# Side-chain replacements in a minibinder for a mercury-binding protein

How can a binder cover a nonpolar patch while accommodating the charged groups around it? This site on the periplasmic mercury ion-binding protein from Pseudomonadota poses that problem: alanine, proline and isoleucine share a helix with several lysines, beside a strand and loop carrying acidic residues.

Target sequence: MKQLFLTTMLAIGVAAAQAAPQTVTLDVPGMTCAACPITVKKAISKVEGVNKVDVSYEKRQAVVTFDDAKATVQKLTQATENAGYPSTVKR

Starting binder, 69 residues: SMLADRFQDELFDKLMRNAGKSRRAKKRIIKDFAKYADRQAAKEAKSDAERADVEAFIDFAEEIANDLG

Computed backbone of the complex, before any changes:
């Protein structure tokens, strides 16, 4: 009886691929020009797994929604830094 | 899409050429460009998806304009 219960539990090892949208706010203090948000949005949008980018020129912030199975916050901040706009995670 | 990418590049160039202007002047530039892009997409978009990409660009440009005051 005990061996049957243990054997039955071994068949469920498949990790479910689930979309897990995450939202992060990046401070981007270098966005001091009206054209700057265009560059920042383009840089973040190129990262695989990014679903939405809301860039606020007034706040010097980018709010990014992304699939955490494909992207990381470190990839997002690296992308803005590579475009000339170093960023940090807010909070 | 190629059409939305063209408009992004055009707006970027226009804002860089006018970087020394007041916030109000730059807001007007962006709003006028958004109207131009909408008219051009009505003529040039090859698909509903390309038209939607331009509409998303216009929404983004309008947000920058609103942020300028």
């Amino acid at each position: 009886m005990k061996q049957l219960f243990l054997t039955t539990m071994l068949a469920i090892g498949v990790a479910a691929a689930q979309a897990a949208p995450q939202t992060v706010t990046l401070d981007v203090p270098g966005m001091t020009c009206a054209a700057c948000p265009i560059t920042v949005k383009k840089a973040i949008s190129k990262v695989e797994g990014v679903n939405k980018v809301d860039v606020s020129y007034e706040k010097r912030q980018a709010v990014v929604t992304f699939d955490d199975a494909k992207a990381t916050v470190q990839k997002l901040t690296q992308a803005t830094e590579n475009a000339g706009y170093p960023s940090t995670v807010k909070r | 899409s190629m059409l939305a990418d063209r408009f992004q590049d055009e707006l970027f160039d226009k804002l860089m050429r006018n970087a020394g202007k007041s916030r109000r002047a730059k807001k007007r530039i962006i709003k006028d460009f958004a109207k131009y892009a909408d008219r051009q997409a009505a003529k040039e978009a090859k698909s509903d998806a390309e038209r939607a990409d331009v509409e998303a660009f216009i929404d983004f440009a309008e947000e920058i304009a609103n942020d300028l005051g």

Every structure and outcome here reflects a computed view of the interface, and none is a laboratory measurement. Each candidate makes replacements in the binder and is compared with the reference, the best design so far.

## F60E and D67I

Q: On binder helix 3, F60 rests against target P37, I38 and K41, while D67 hydrogen-bonds to the target's Y57 backbone, near E58. Is F60E with D67I harmful or helpful to the complex?

A: Very harmful, the prediction says. No reliable binding arrangement emerges. Burying a charge and losing a hydrogen bond could both contribute.

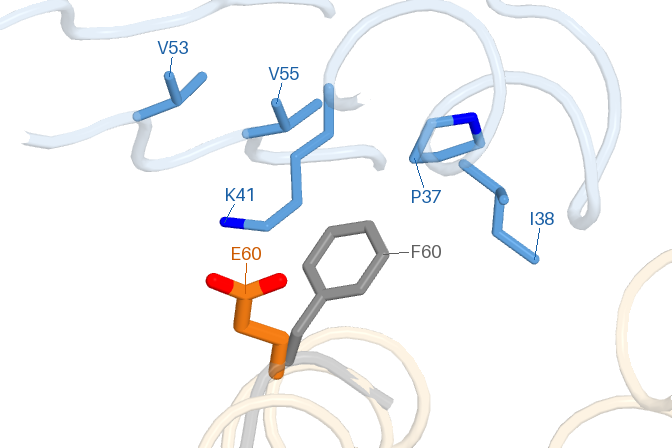
F60E overlaid on the reference pose near target P37, I38 and K41, with the old side chain gray, the new one orange and target residues blue. Throughout, dashed lines are the polar contacts of just the one model drawn; some don't hold up in repeat predictions, and the text doesn't count them.

## Q8M and F60I

Q: Q8, on binder helix 1, grazes target I38 and K42, and F60 covers target P37, I38 and K41. Does binding survive Q8M and F60I intact?

A: No, predicted binding weakens sharply, and the binder's placement becomes uncertain. Losing the ring may matter, though this pair alone cannot show it.

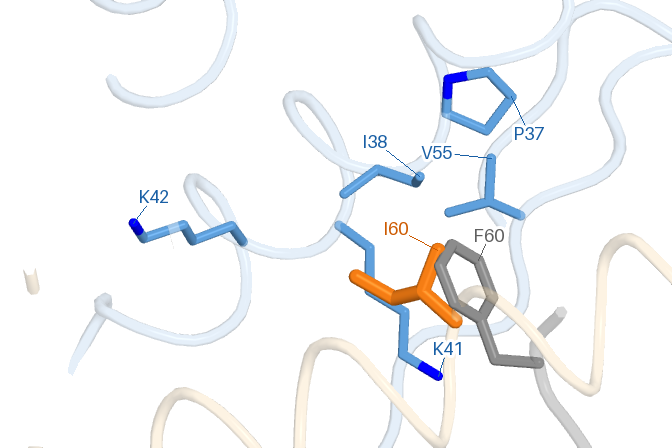
F60I beside target P37, I38 and K41.

## L15F

Q: On helix 1, L15 meets target A34 and A35. How does L15F alter the interaction?

A: The modelled interaction is greatly diminished, with no dependable docking geometry. A rigid ring may be too bulky against these alanines.

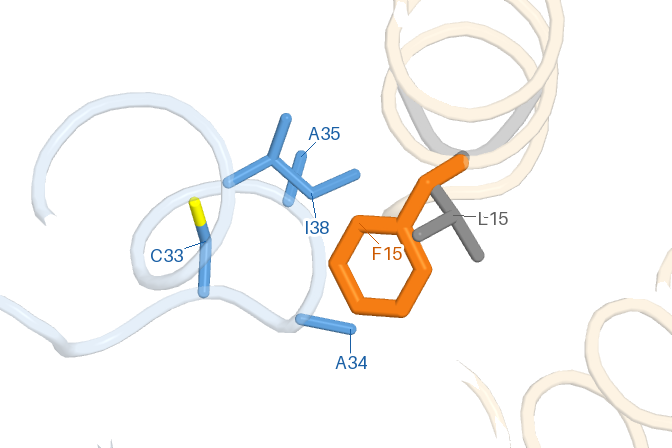
L15F overlaid on the reference pose near target A34, A35 and I38.

## F60V and L68R

Q: F60 lies over target P37, I38 and K41, and L68, late in helix 3, touches target A34 and Y57. Do F60V and L68R push affinity up or down?

A: Far down, by prediction, and the complex is poorly defined. Shrinking one nonpolar side chain and charging another could each disrupt packing.

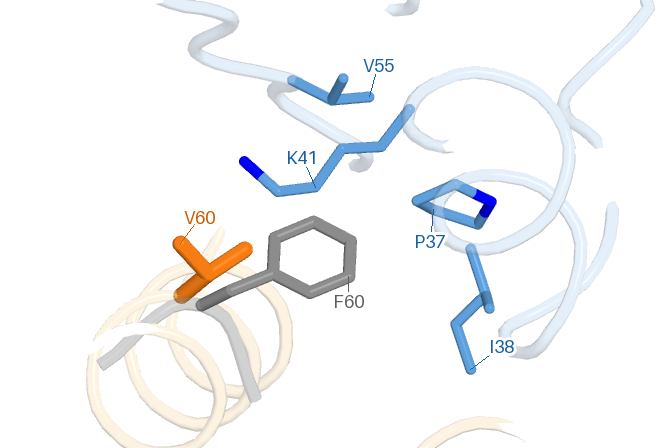
F60V overlaid on the reference pose near target P37, I38 and K41.

## Q8F and G69D

Q: Q8 only brushes target I38 and K42, and the binder's terminal G69 has no lasting partner. Is Q8F with G69D harmful or helpful?

A: Very harmful in the model, which cannot place the binder with confidence. The sparse original contacts do not explain this, and neither replacement can be singled out.

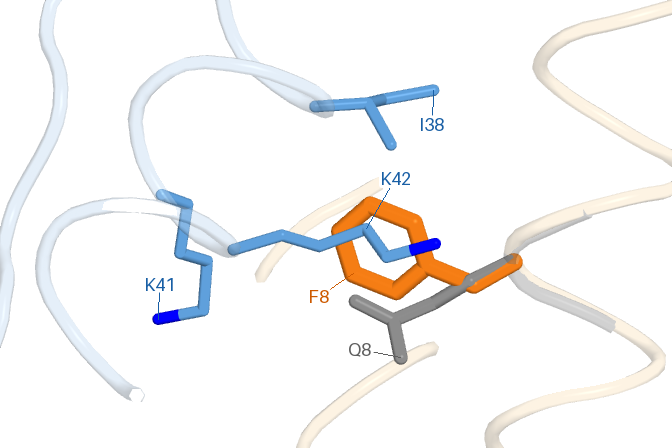
Q8F overlaid on the reference pose near target I38, K41 and K42.

## F60I

Q: Does binding survive F60I alone, which removes the ring facing target P37, I38 and K41?

A: No, it is predicted to weaken greatly, leaving no trustworthy pose. F60I thus suffices for a large loss without Q8M. Isoleucine is also nonpolar, so the ring's reach and shape probably matter.

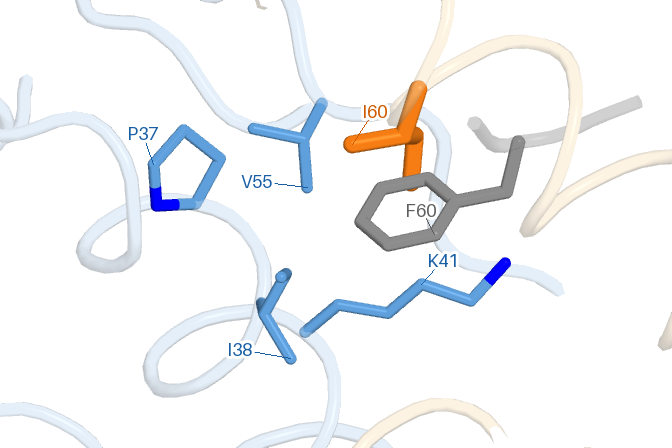
F60I beside target P37, I38, K41 and V55.

## I64Q

Q: I64, on helix 3, sits against target P37. How does I64Q alter the interaction?

A: The computed interaction is much diminished, and its geometry is uncertain. Proline's hydrocarbon ring offers an amide no hydrogen bond, which likely makes glutamine costly to bury.

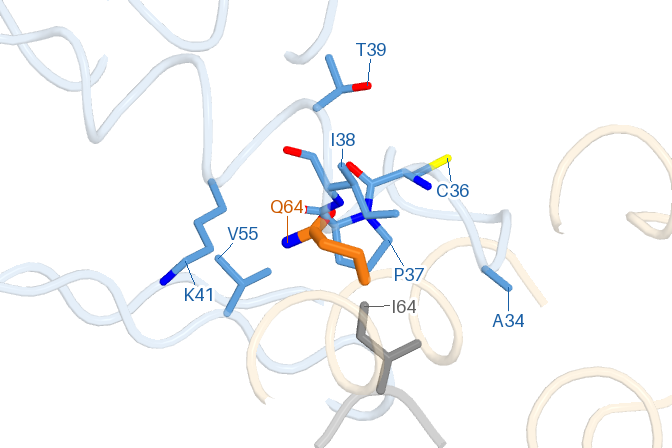
I64Q overlaid on the reference pose near target A34, P37 and I38.

## F60N

Q: F60N puts a small amide where the ring meets target P37, I38 and K41. Does affinity go up or down?

A: Predicted affinity goes far down, with no convincing fit. Asparagine is probably too short and polar to cover this patch.

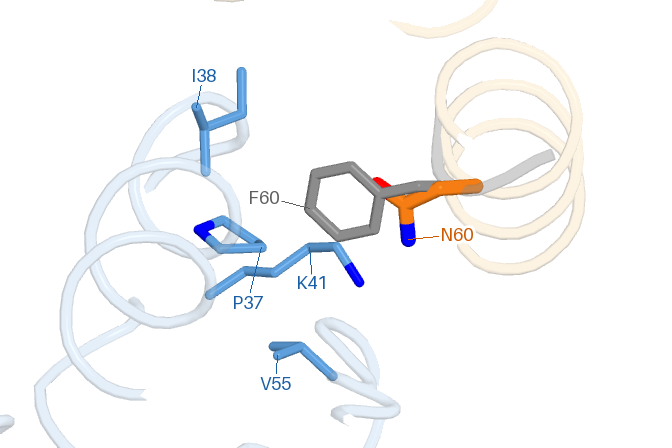
F60N overlaid on the reference pose near target P37, I38 and K41.

## L15D and L68H

Q: L15 contacts target A34 and A35, and L68 contacts target A34 and Y57. Is L15D with L68H harmful or helpful?

A: Very harmful, as modelled, and the binder's position is unresolved. Both leucines around target A34 turn polar, plausibly spoiling its nonpolar cover, though their separate effects are unknown.

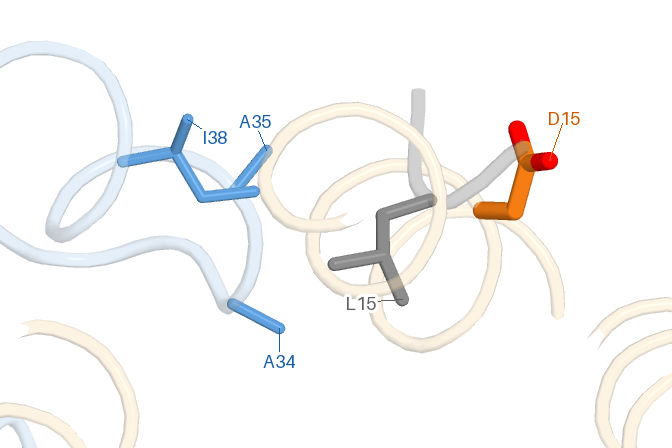
L15D overlaid on the reference pose near target A34, A35 and I38.

## A56D and D67E

Q: On binder helix 3, A56 makes no consistent contact, while D67 touches target Y57 and E58 and bonds to the Y57 backbone. Does binding survive A56D and D67E intact?

A: Yes, and it is predicted to improve. E67 keeps the backbone bond and adds a hydrogen bond to target S56, perhaps through its longer reach. Binder D56 finds no steady partner, and binder L15 loses target A34. Neither replacement is isolated, and both enter the reference.

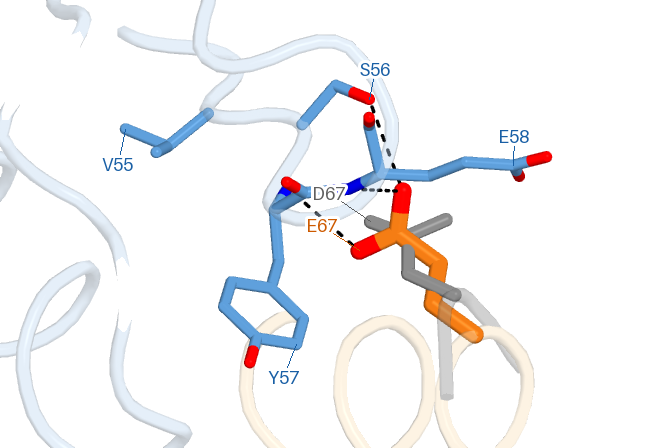
D67E beside target S56, Y57 and E58.

## F12R and E63K

Q: F12, on helix 1, leans on target A35 and I38, while E63, on helix 3, has no regular contact. How do F12R and E63K alter the interaction?

A: The predicted interaction is enhanced. K63 forms a salt bridge with target D54 and touches target S56. R12 retains target I38 but approaches the like-charged K42. Binder L15 regains target A34, and binder M16 loses target A35. The new charge pair may outweigh the costs, but credit cannot be divided. Both replacements are carried forward.

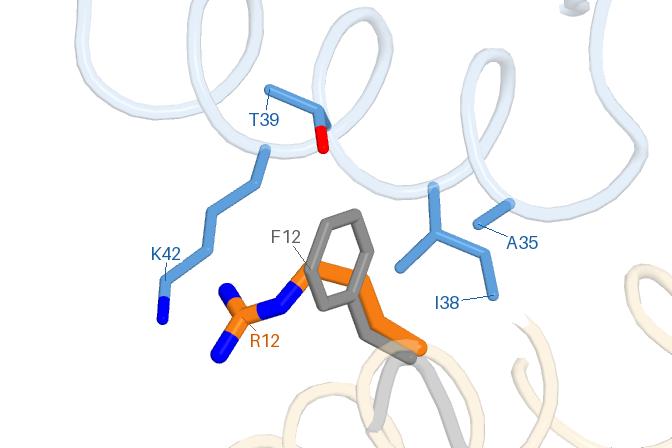
F12R beside target A35, I38, T39 and K42.

## K26Y and F60M

Q: K26, on helix 2, skims target A34, and F60 now spans target P37, I38, K41 and V55. Do K26Y and F60M push affinity up or down?

A: Far down, in the prediction. Y26 still only skims target A34, M60 loses target P37 and V55, and binder L68 loses target A34. Thinner packing is a plausible cause, although Y26 may contribute.

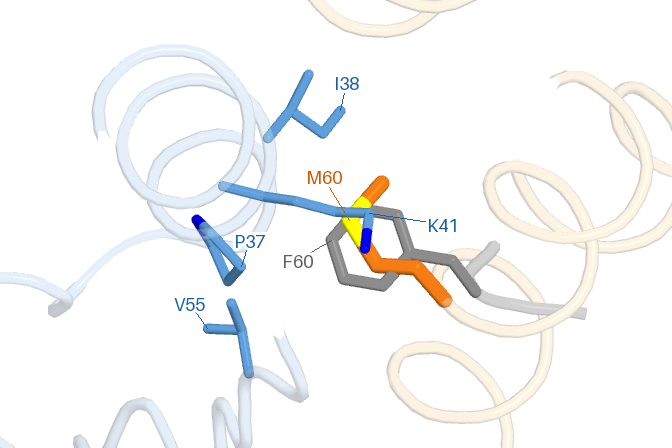
F60M beside target P37, I38, K41 and V55.

## Q8M and F60E

Q: Q8 scarcely reaches target I38 and K42, while F60 covers target P37, I38, K41 and V55. Is Q8M with F60E harmful or helpful?

A: Harmful, the model suggests. M8 settles against target I38 and K42, and binder D5 also meets K42. E60 bonds to the target's V55 backbone but loses P37 and I38 and nears the negative D54. Lost coverage and repulsion probably outweigh the gains.

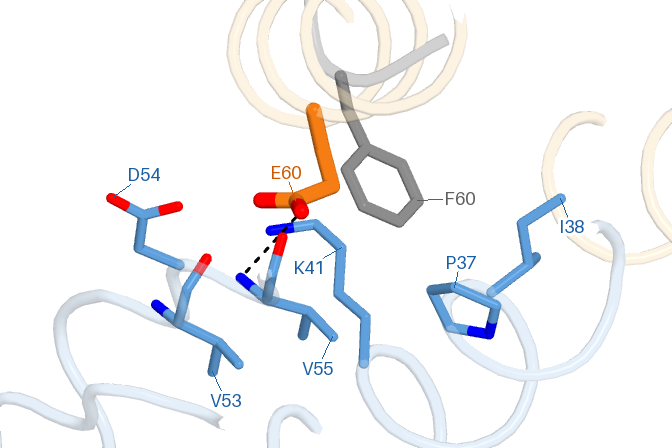
F60E beside target P37, I38, K41, D54 and V55.

## Q8Y

Q: In the reference, Q8 still makes only glancing contact with target I38 and K42. Does binding survive Q8Y intact?

A: Yes, and predicted binding improves greatly. Y8 lies against target I38, K41 and K42. Binder D5 gains contact with target K42 and a salt bridge to K46, and binder L15 reaches target I38. The ring likely fills space along the lysines' hydrocarbon stems. The contrast with Q8F could reflect the hydroxyl, the accompanying G69D or the different reference. Q8Y is kept.

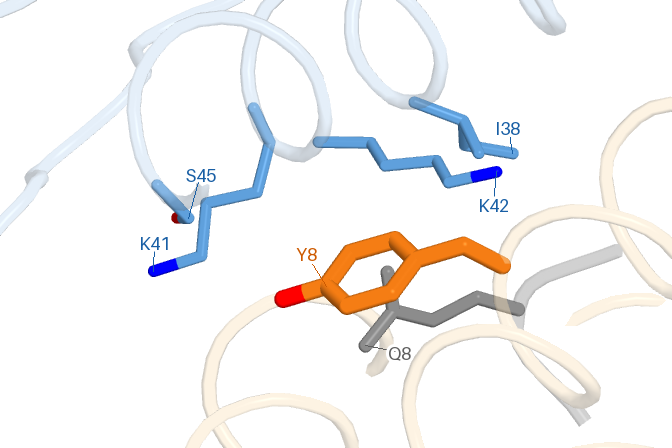
Q8Y beside target I38, K41, K42 and S45.

## Y8V and I64Y

Q: Y8 engages target I38, K41 and K42, and I64 rests on target P37. How do Y8V and I64Y alter the interaction?

A: The computed interaction is diminished. V8 keeps only target K42, while Y64 touches target A34, P37 and Y57 and bonds to the A34 backbone. Binder R23 pairs with target E58, but binder R12 nears the positive target K42, and binder D5, L15 and F60 lose some packing. The losses may outweigh the gains, leaving I64Y's own effect unknown.

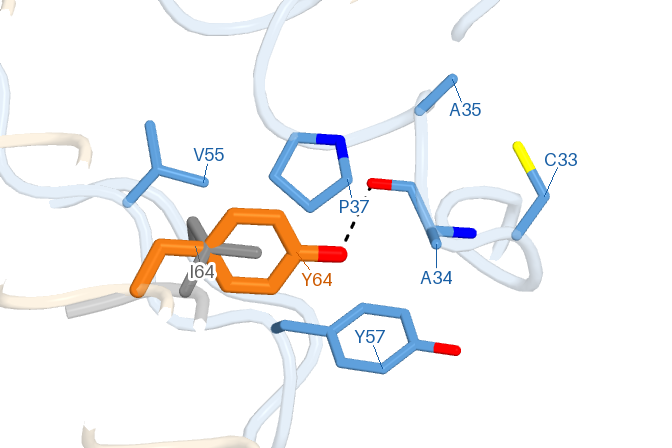
I64Y beside target A34, P37 and Y57.

## L15Q

Q: L15 now touches target A35 and I38. Does L15Q push affinity up or down?

A: Neither direction, it seems: predicted affinity is about the same. Q15 keeps both contacts and adds target A34, suggesting that a flexible, uncharged side chain of similar size fits here. The reference keeps leucine.

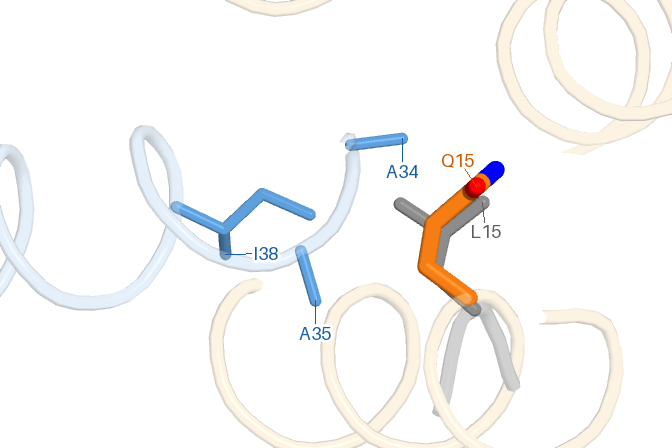
L15Q beside target A34, A35 and I38.

## The overall best design

The Q8Y candidate, which also carries F12R, A56D, E63K and D67E, ranks highest. Its interface is confidently modelled, and it is predicted to bind far better than the start.

Its sequence: SMLADRFYDELRDKLMRNAGKSRRAKKRIIKDFAKYADRQAAKEAKSDAERADVEDFIDFAEKIANELG

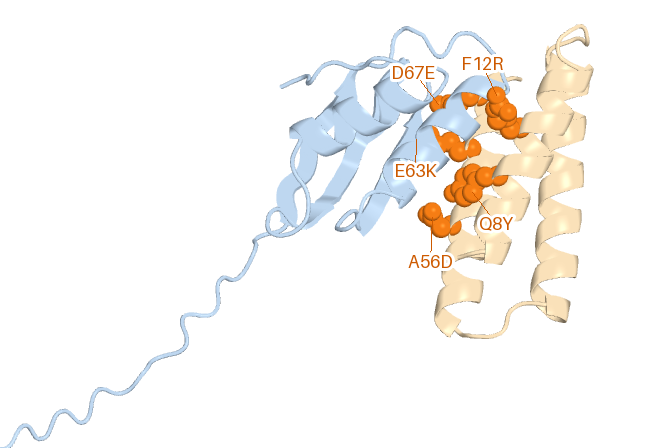
The whole final complex, with the target pale blue, the binder pale orange and side chains that differ from the start as orange spheres.

## What this target wants from a binder

The predictions favor nonpolar cover for target A34, A35, P37 and I38. Binder F60 and Y8 supply aromatic rings, supported by L11, L15, M16, I64 and L68. Position 15 also accepts glutamine in the best design.

Around that center, they favor complementary charges and hydrogen bonds. In the final model, binder D5, D9 and D56 pair with target K46, K42 and K41 respectively, and binder K63 pairs with target D54. Binder R12 bonds to target T39, and binder E67 to target S56 and the Y57 backbone.

The predictions argue against replacing F60, since every candidate that does so ranks lower. They also disfavor phenylalanine at 15 and glutamine at 64, at least in the starting design, and suggest that extra polar contacts may not repay the loss of central packing.